Student: The target is an archaeal DUF424 domain-containing protein, with this sequence: MIAKIHEIDYRTILAVCDKEHLGKEFEEGEIFFKVSERFYKGKEVTKKELEELLQQADSINLFGNKCVEVALNQKLISEKNIILIKGIKHAQIYRV
The starting nanobody is: EVQLVESGGGLVQAGGSLRLSCVASGINAILVEMAWYRQPPGNERDWVATIDDEGTEYADSVKGRFTVSRDNAKNTLYLQMNSLEPEDTATYYCWDQFRTIWGQGTLVTVSS

The predicted pose of the binder on its target:
């Protein structure tokens, strides 16, 4: 899994994707999603490392079945917060 | 619940200029990576320009004519369009990569 930390206006934003999706575009019906390298390309992280980052970040954006399942298992999201794009899970967590 | 609202579209003659704005409003309205897309009548949405903290990038068809910029204090994305051509006629949308949302669009019509 790939994770990038954005620090903007004293906030920490975590962008995570499964490595195989990085830089790819997905279209399904009217839905368009780009796994932007500018946004997602950071360090390769383990499940345990991701679990720690998910607890620390102010906002989180996840693209991929592996990284979304980590957040789901931690109860940070529920199934109703997950959308599918070409069968790939996407989820977002916004903390104030 | 962040919303994107584009404005500044209208009718302009070829060779003219317009400046589009996209305002992000709501809780957590900070800008990270933002882009402009356009949808010509009867066609698919095409990428125009991207901006983030590291810089800007442009589609070949608009390089040298269009400039993307932002004002982070106002949570506003801009597109300065110069030397407009009839082929630039489209509905222009802003895209928020972080939130994965579109604005409602603003129509630009370039006449001969």
């Amino acid at each position: 899994m790939i994770a990038k930390i954005h620090e903007i206006d004293y906030r920490t934003i975590l962008a995570v994707c499964d490595k195989e999706h990085l830089g790819k575009e997905f279209e399904e019906g009217e839905i368009f999603f780009k796994v932007s390298e500018r946004f997602y390309k950071g360090k390769e992280v383990t499940k345990k490392e991701l679990e720690e980052l998910l607890q620390q970040a102010d906002s989180i954006n996840l693209f991929g079945n592996k990284c979304v399942e980590v957040a789901l298992n931690q109860k940070l999201i529920s199934e109703k917060n997950i959308i599918l794009i070409k069968g790939i899970k996407h989820a977002q967590i916004y903390r104030v | 619940e962040v919303q994107l609202v584009e404005s500044g579209g209208g009718l302009v003659q070829a060779g003219g200029s317009l400046r589009l704005s996209c305002v992000a409003s709501g809780i957590n309205a900070i800008l990270v990576e933002m882009a402009w897309y356009r949808q010509p009548p009867g066609n698919e949405r095409d990428w125009v320009a991207t901006i983030d903290d590291e810089g800007t990038e442009y589609a070949d068809s608009v390089k040298g004519r269009f400039t993307v910029s932002r004002d982070n204090a106002k949570n506003t994305l801009y597109l300065q369009m110069n030397s407009l051509e009839p082929e630039d006629t489209a509905t222009y949308y802003c895209w928020d990569q972080f939130r994965t949302i579109w604005g409602q669009g603003t129509l630009v019509t370039v006449s001969s």
All structures and binding effects here are predictions from modelled interfaces, not measurements.

Numbering sequentially along each chain, what does Phe98→Leu in the nanobody's CDR3 do?

Tutor: It is predicted to be tolerated. Phe98 lies against target Ile13, Phe39, Ser59 and Tyr94, and its backbone hydrogen-bonds to Asn61. Leucine keeps that bond and the contacts with Ile13 and Phe39, so covering this hydrophobic pair may be enough. The starting design remains the current lead.

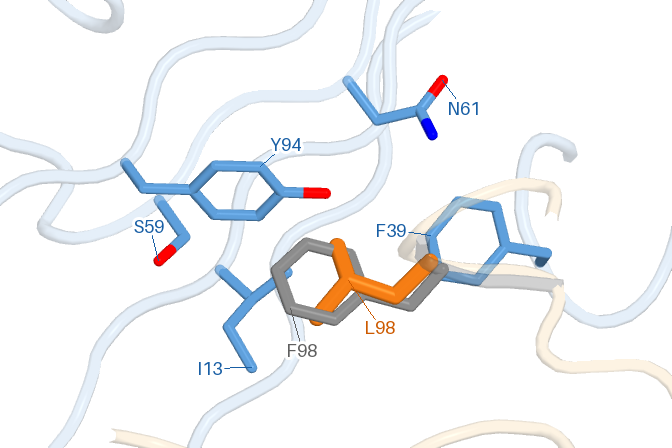
Phe98→Leu near target Ile13, Phe39 and Tyr94, with the old side chain gray, the new one orange and target residues blue. Dashes in these pictures mark polar contacts in a single prediction; the discussion ignores those that don't recur across predictions.

Student: What about Leu31→Met in CDR1, Asp53→Glu in CDR2 and Thr100→Phe in CDR3 together?

Tutor: This mutant is expected to be a stronger binder and becomes the current lead. Residue 31 only grazes target Ile8 either way. The longer Glu53 reaches target His6 with a hydrogen bond and rests against both His6 and Ile8. Phe100 gives up threonine's hydrogen bonds to target His90 and Gln92, but adds Tyr40, Phe63 and Ile85 to its contacts with Phe33 and His90. No single mutation can be given the credit.

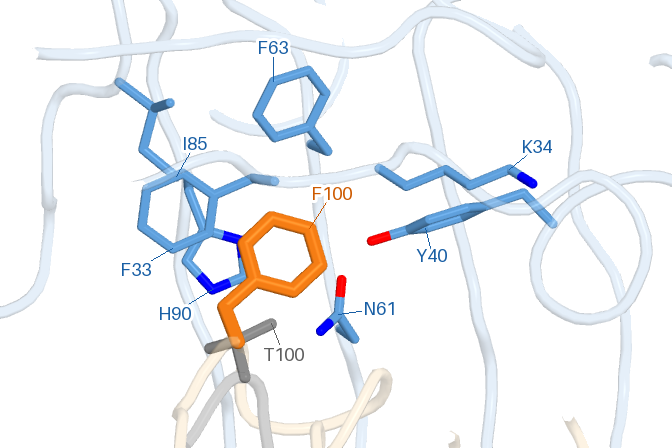
Thr100→Phe among target Phe33, Tyr40, Phe63, Ile85 and His90.

Student: And Arg99→Asn in CDR3?

Tutor: That is predicted to improve binding, so it is carried forward. Arg99 bonds to target Gln92 through its backbone, whereas Asn99 hydrogen-bonds to target Tyr94. The nanobody's Asn28 and Ile30 also settle against that tyrosine. A short, neutral amide seems to suit this spot better than a long, charged chain.

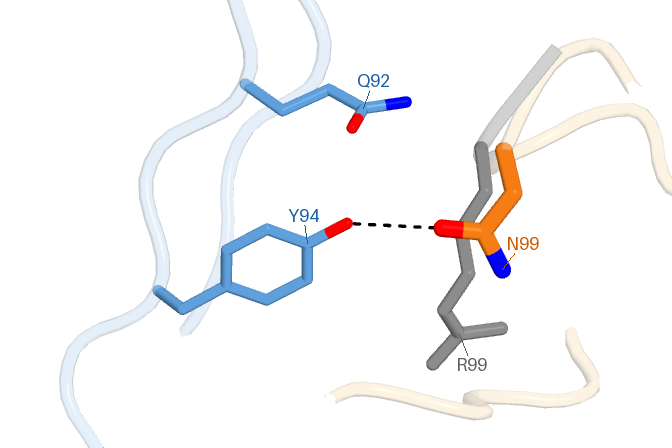
Arg99→Asn beside target Gln92 and Tyr94.

Student: How does Phe98→Asp fare?

Tutor: It is predicted to be severely damaging. In the current lead, Phe98 touches target Ile13, Phe39, Ser59, Ile60, Asn61 and Tyr94. With aspartate, no reliable binding arrangement emerges. Burying a carboxylate on this largely hydrophobic surface is probably costly.

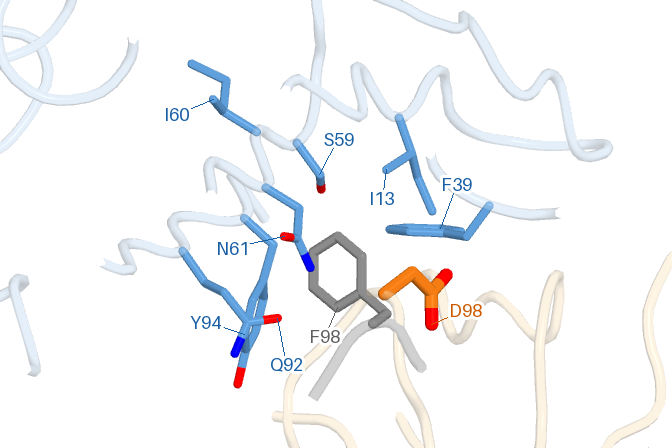
Phe98→Asp with target Ile13, Phe39, Ile60 and Tyr94.

Student: What happens with Phe100→His?

Tutor: Predicted binding is essentially unchanged, and the current lead stays. Histidine keeps only target Phe33 from phenylalanine's partners, which suggests that reaching Tyr40, Phe63 and Ile85 brings little net benefit.

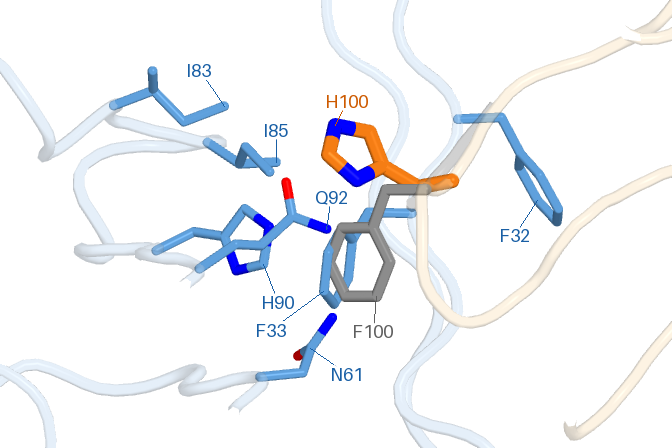
Phe100→His near target Phe33, Ile85 and His90.

Student: Suppose we combine Asn28→Ile in CDR1 with Glu54→Asp and Thr56→Trp in CDR2?

Tutor: The trio is predicted to be tolerated, with no gain. Ile28 meets target Tyr94 as asparagine does, and the shorter Asp54 preserves the salt bridge to target Lys4. Residue 56 hardly reaches target Arg38, even as tryptophan.

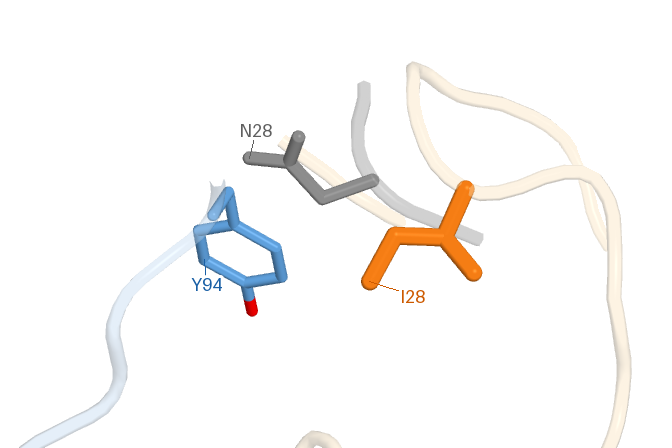
Asn28→Ile beside target Tyr94.

Student: And Asn28→Gln alone?

Tutor: It is expected to bind about as well as the current lead. The longer amide still leans on target Tyr94, while the nanobody's Ile30 loses touch with that ring at no apparent cost.

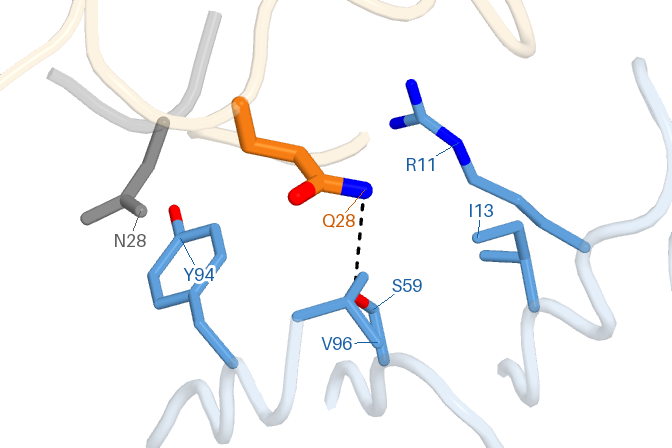
Asn28→Gln near target Arg11, Tyr94 and Val96.

Student: What does Gln97→Ala in CDR3 do?

Tutor: It is predicted to impair binding. Gln97 hydrogen-bonds to the backbone of target Lys34 and lies along Ser36 and Phe39. Alanine keeps Phe39 and gains a backbone bond to target Asn61, but has no amide to offer Lys34. Losing that bond is a likely cause.

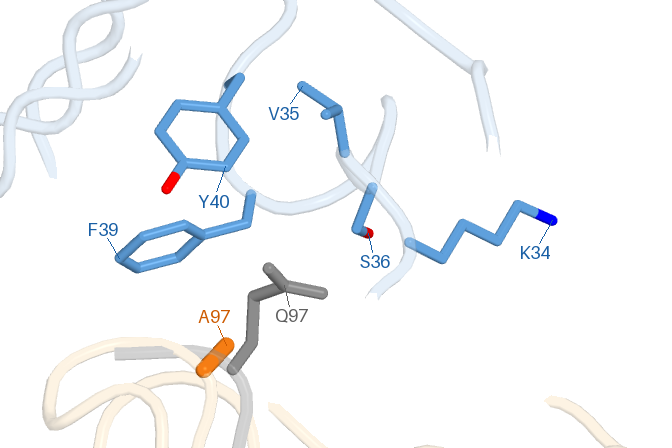
Gln97→Ala next to target Lys34, Ser36 and Phe39.

Student: How about Trp95→Asn, at the base of CDR3?

Tutor: This is predicted to destabilize the complex greatly. Trp95 rests against target Phe33, while asparagine finds no consistent partner. That is a large effect for one contact, so the tryptophan may also support the loop's shape.

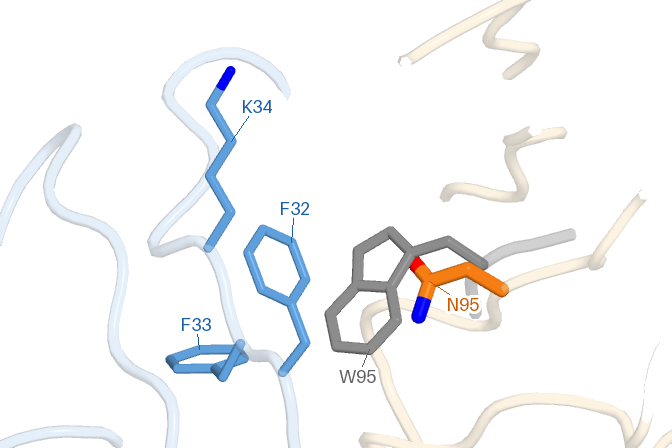
Trp95→Asn near target Phe32, Phe33 and Lys34.

Student: What if Glu33→Ala in CDR1 comes with Glu53→Asp and Gln97→Tyr?

Tutor: That mutant is expected to be a weaker binder. Ala33 loses glutamate's hydrogen bonds to target Ser36 and the Phe39 backbone. Tyr97 still covers target Ser36 and Phe39, but lacks the bond to Lys34. Asp53 keeps target His6 and trades Ile8 for a bond to the Glu7 backbone. The lost bonds at 33 and 97 are plausible causes, though their shares cannot be separated.

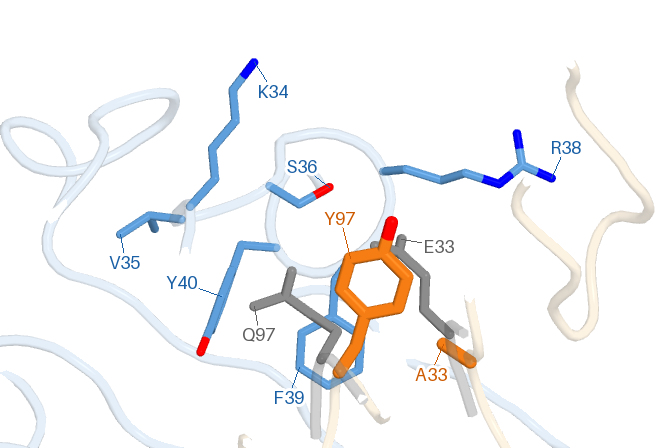
Gln97→Tyr and Glu33→Ala around target Lys34, Ser36, Arg38 and Phe39.

Student: And Asn28→Phe, Glu53→Asp and Asn99→Arg together?

Tutor: They are predicted to diminish binding sharply. Phe28 adds a contact with target Arg11, but Asp53 now only skims target His6, Glu7 and Ile8, and Arg99 lacks the hydrogen bond to target Tyr94. The earlier single mutation favors asparagine at 99, so restoring arginine probably explains part of the loss.

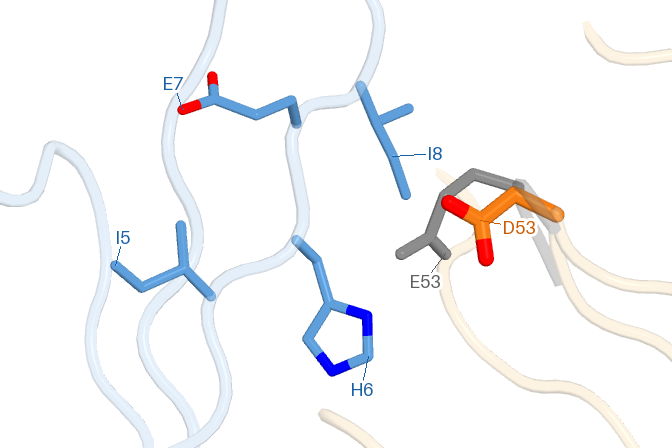
Glu53→Asp alongside target His6, Glu7 and Ile8.

Student: What comes of Asn28→Trp, Thr56→Glu and Phe98→Met?

Tutor: The combination is predicted to be tolerated, leaving the current lead in place. Trp28 spreads over target Arg11, Asp58, Ser59, Tyr94 and Val96, while Glu56 stays at the fringe of Arg38. Met98 touches less than phenylalanine but, like leucine, holds target Ile13 and Phe39, and it keeps the backbone bonds to Asn61 and Gln92. Gains and losses may be offsetting each other.

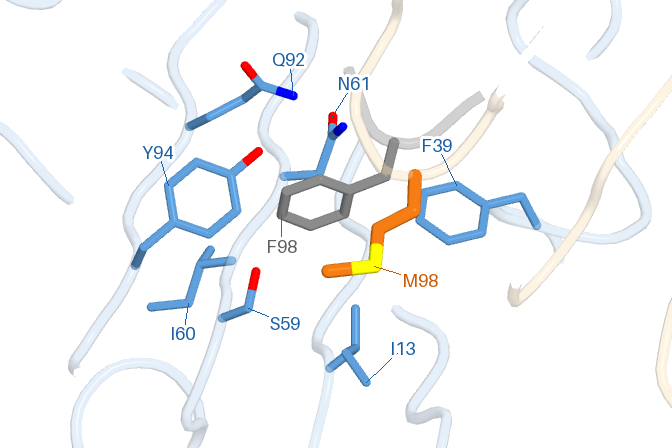
Phe98→Met near target Ile13, Phe39, Asn61 and Gln92.

Student: What about Asp52→Tyr in CDR2?

Tutor: A much weaker binder is expected. Tyrosine still touches target Arg38 but cannot replace aspartate's salt bridge. The nanobody also loses the salt bridge from Glu54 to target Lys4 and the backbone bond from Gly55 to Arg38, suggesting that the bulky ring unsettles the surrounding loop.

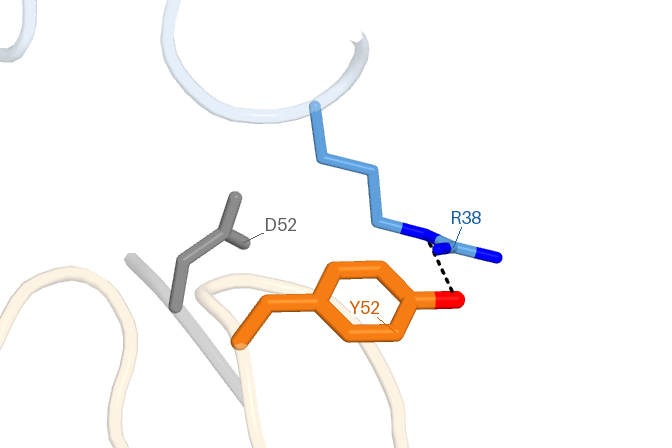
Asp52→Tyr beside target Arg38.

Student: And Asn28→Ala, Val32→Lys and Phe98→Gly?

Tutor: Together they are predicted to be highly damaging. No dependable model of the complex results, so only the old contacts offer clues. Asn28 touches target Tyr94, and Val32 nestles among target His6, Ile8, Ile13 and Phe39, sharing the last two with Phe98. Adding a charge there while removing the ring would plausibly spoil the hydrophobic center.

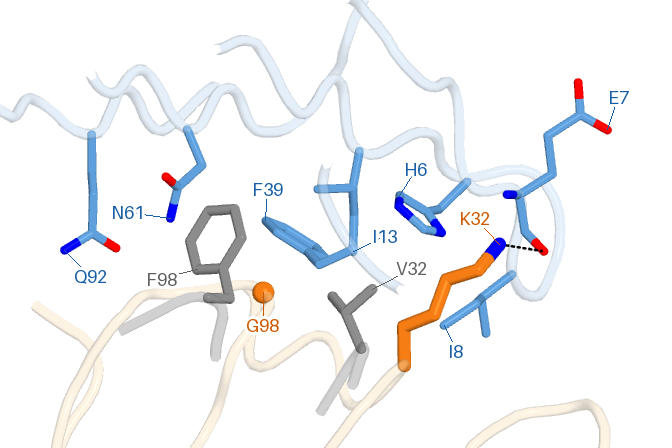
Phe98→Gly and Val32→Lys around target His6, Ile8, Ile13 and Phe39.

Student: How does Glu33→Tyr do alone?

Tutor: It is predicted to destabilize the complex. Tyrosine keeps the hydrogen bond to target Ser36 and the contacts with Arg38 and Phe39, but loses the bond to the Phe39 backbone. The nanobody's Val32 also slips off Phe39. Glutamate's charge may matter too, so close to the target's arginine.

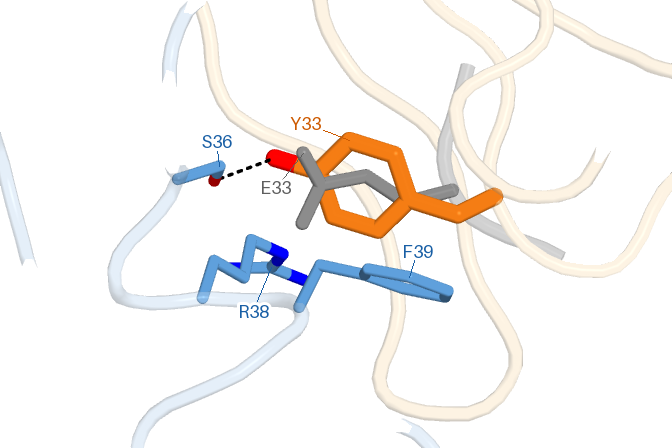
Glu33→Tyr with target Ser36, Arg38 and Phe39.

Student: What of Ile30→Val, Gln97→Ile and Phe98→Arg?

Tutor: These are predicted to impair binding severely. Again no trustworthy arrangement is found. Valine shortens a side chain touching target Arg11 and Tyr94, isoleucine cannot make glutamine's bond to target Lys34, and arginine brings charge to the hydrophobic site at 98. The last echoes the aspartate result, though all three could contribute.

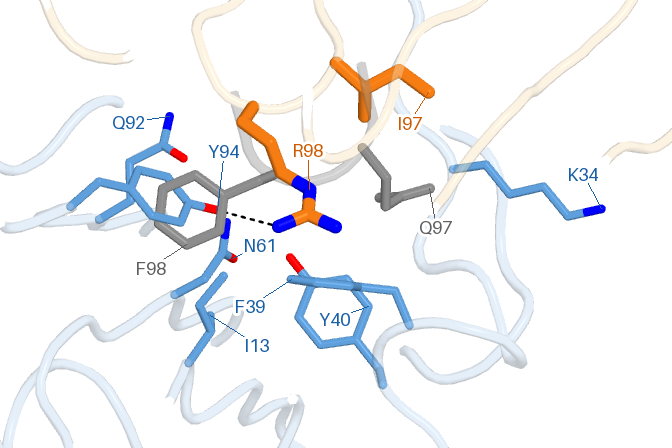
Phe98→Arg and Gln97→Ile near target Ile13, Lys34, Phe39 and Tyr94.

Student: What does Phe100→Ala do?

Tutor: It is predicted to boost binding, and this mutant becomes the current lead. Alanine keeps target Phe33 and His90 while giving up Tyr40, Phe63 and Ile85. The contacts alone don't explain the gain, though a methyl group may let the loop sit more comfortably.

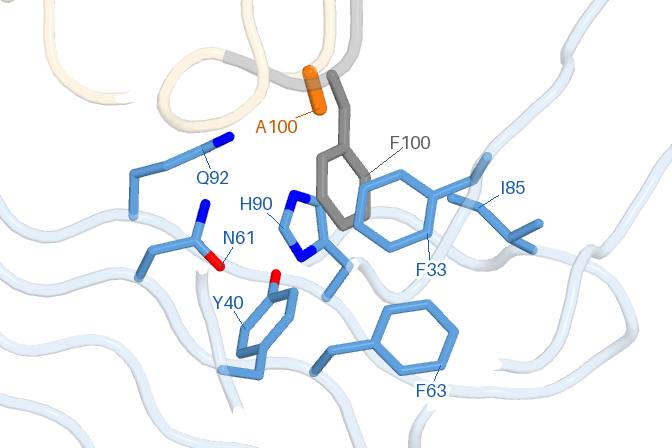
Phe100→Ala among target Phe33, Tyr40, Phe63 and His90.

Student: And Asn28→Phe by itself?

Tutor: No real change in binding is predicted, so asparagine stays. Phenylalanine simply takes over the contact with target Tyr94. This also hints that Phe28 is not what hurts the earlier mutant carrying Asp53 and Arg99.

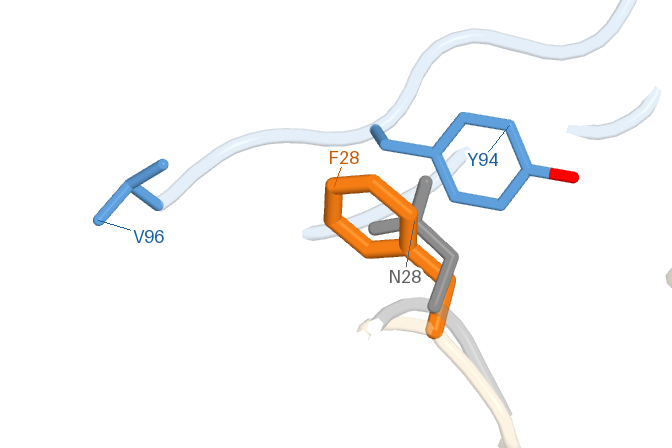
Asn28→Phe near target Tyr94 and Val96.

Student: What about Ala100→Leu?

Tutor: Leucine is predicted to diminish binding greatly. It touches the same target Phe33 and His90, while the nanobody's Phe98 loses a contact with target Gln92. Size alone cannot be the reason, since the larger phenylalanine is accommodated. The branched shape may fit poorly, but the contacts leave this unresolved.

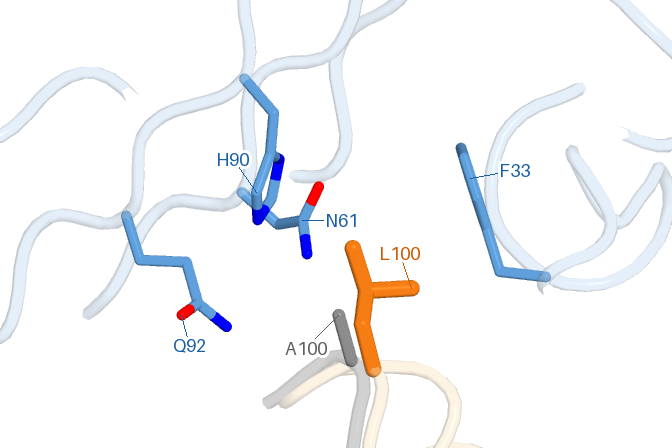
Ala100→Leu near target Phe33, His90 and Gln92.

Student: Which design comes out best overall?

Tutor: The one carrying Leu31→Met, Asp53→Glu, Arg99→Asn and Thr100→Ala. It is expected to be a much stronger binder than the starting nanobody, although confidence in its modelled interface is only moderate.

Its sequence is: EVQLVESGGGLVQAGGSLRLSCVASGINAIMVEMAWYRQPPGNERDWVATIDEEGTEYADSVKGRFTVSRDNAKNTLYLQMNSLEPEDTATYYCWDQFNAIWGQGTLVTVSS

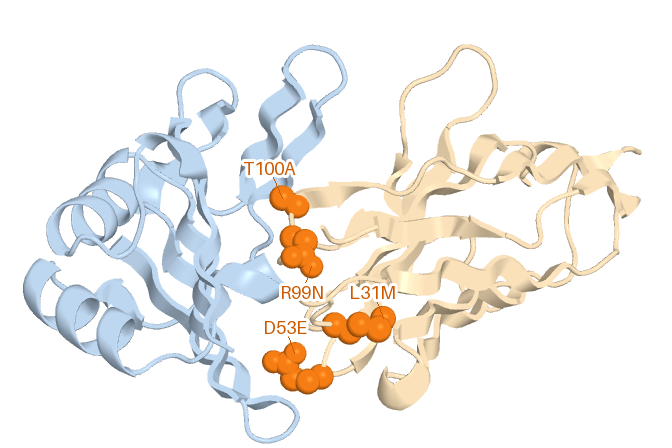
The final complex, with the target pale blue, the nanobody pale orange and side chains that differ from the start as orange spheres.

Student: So what does this target want from a binder?

Tutor: The predictions favor hydrophobic cover for target Ile13 and Phe39, supplied by the nanobody's Val32 and Phe98, with leucine or methionine plausible at 98. They also favor tryptophan at 95 against target Phe33, and a small alanine at 100 beside Phe33 and His90.

Around that center, they favor well-placed polar groups: Gln97 for the backbone of target Lys34, Asn99 for target Tyr94 and Glu33 for target Ser36. CDR2 is best kept acidic, with Asp52 and Glu57 facing target Arg38 and either acid at 54 facing Lys4. Glu53 reaches target His6, though its effect is never isolated. Positions 28 and 56 appear permissive.

The predictions argue against charge at 98, tyrosine at 33 or 52, leucine at 100, and losing the tryptophan at 95 or the amide at 97. Extra contacts alone do not make a better predicted binder.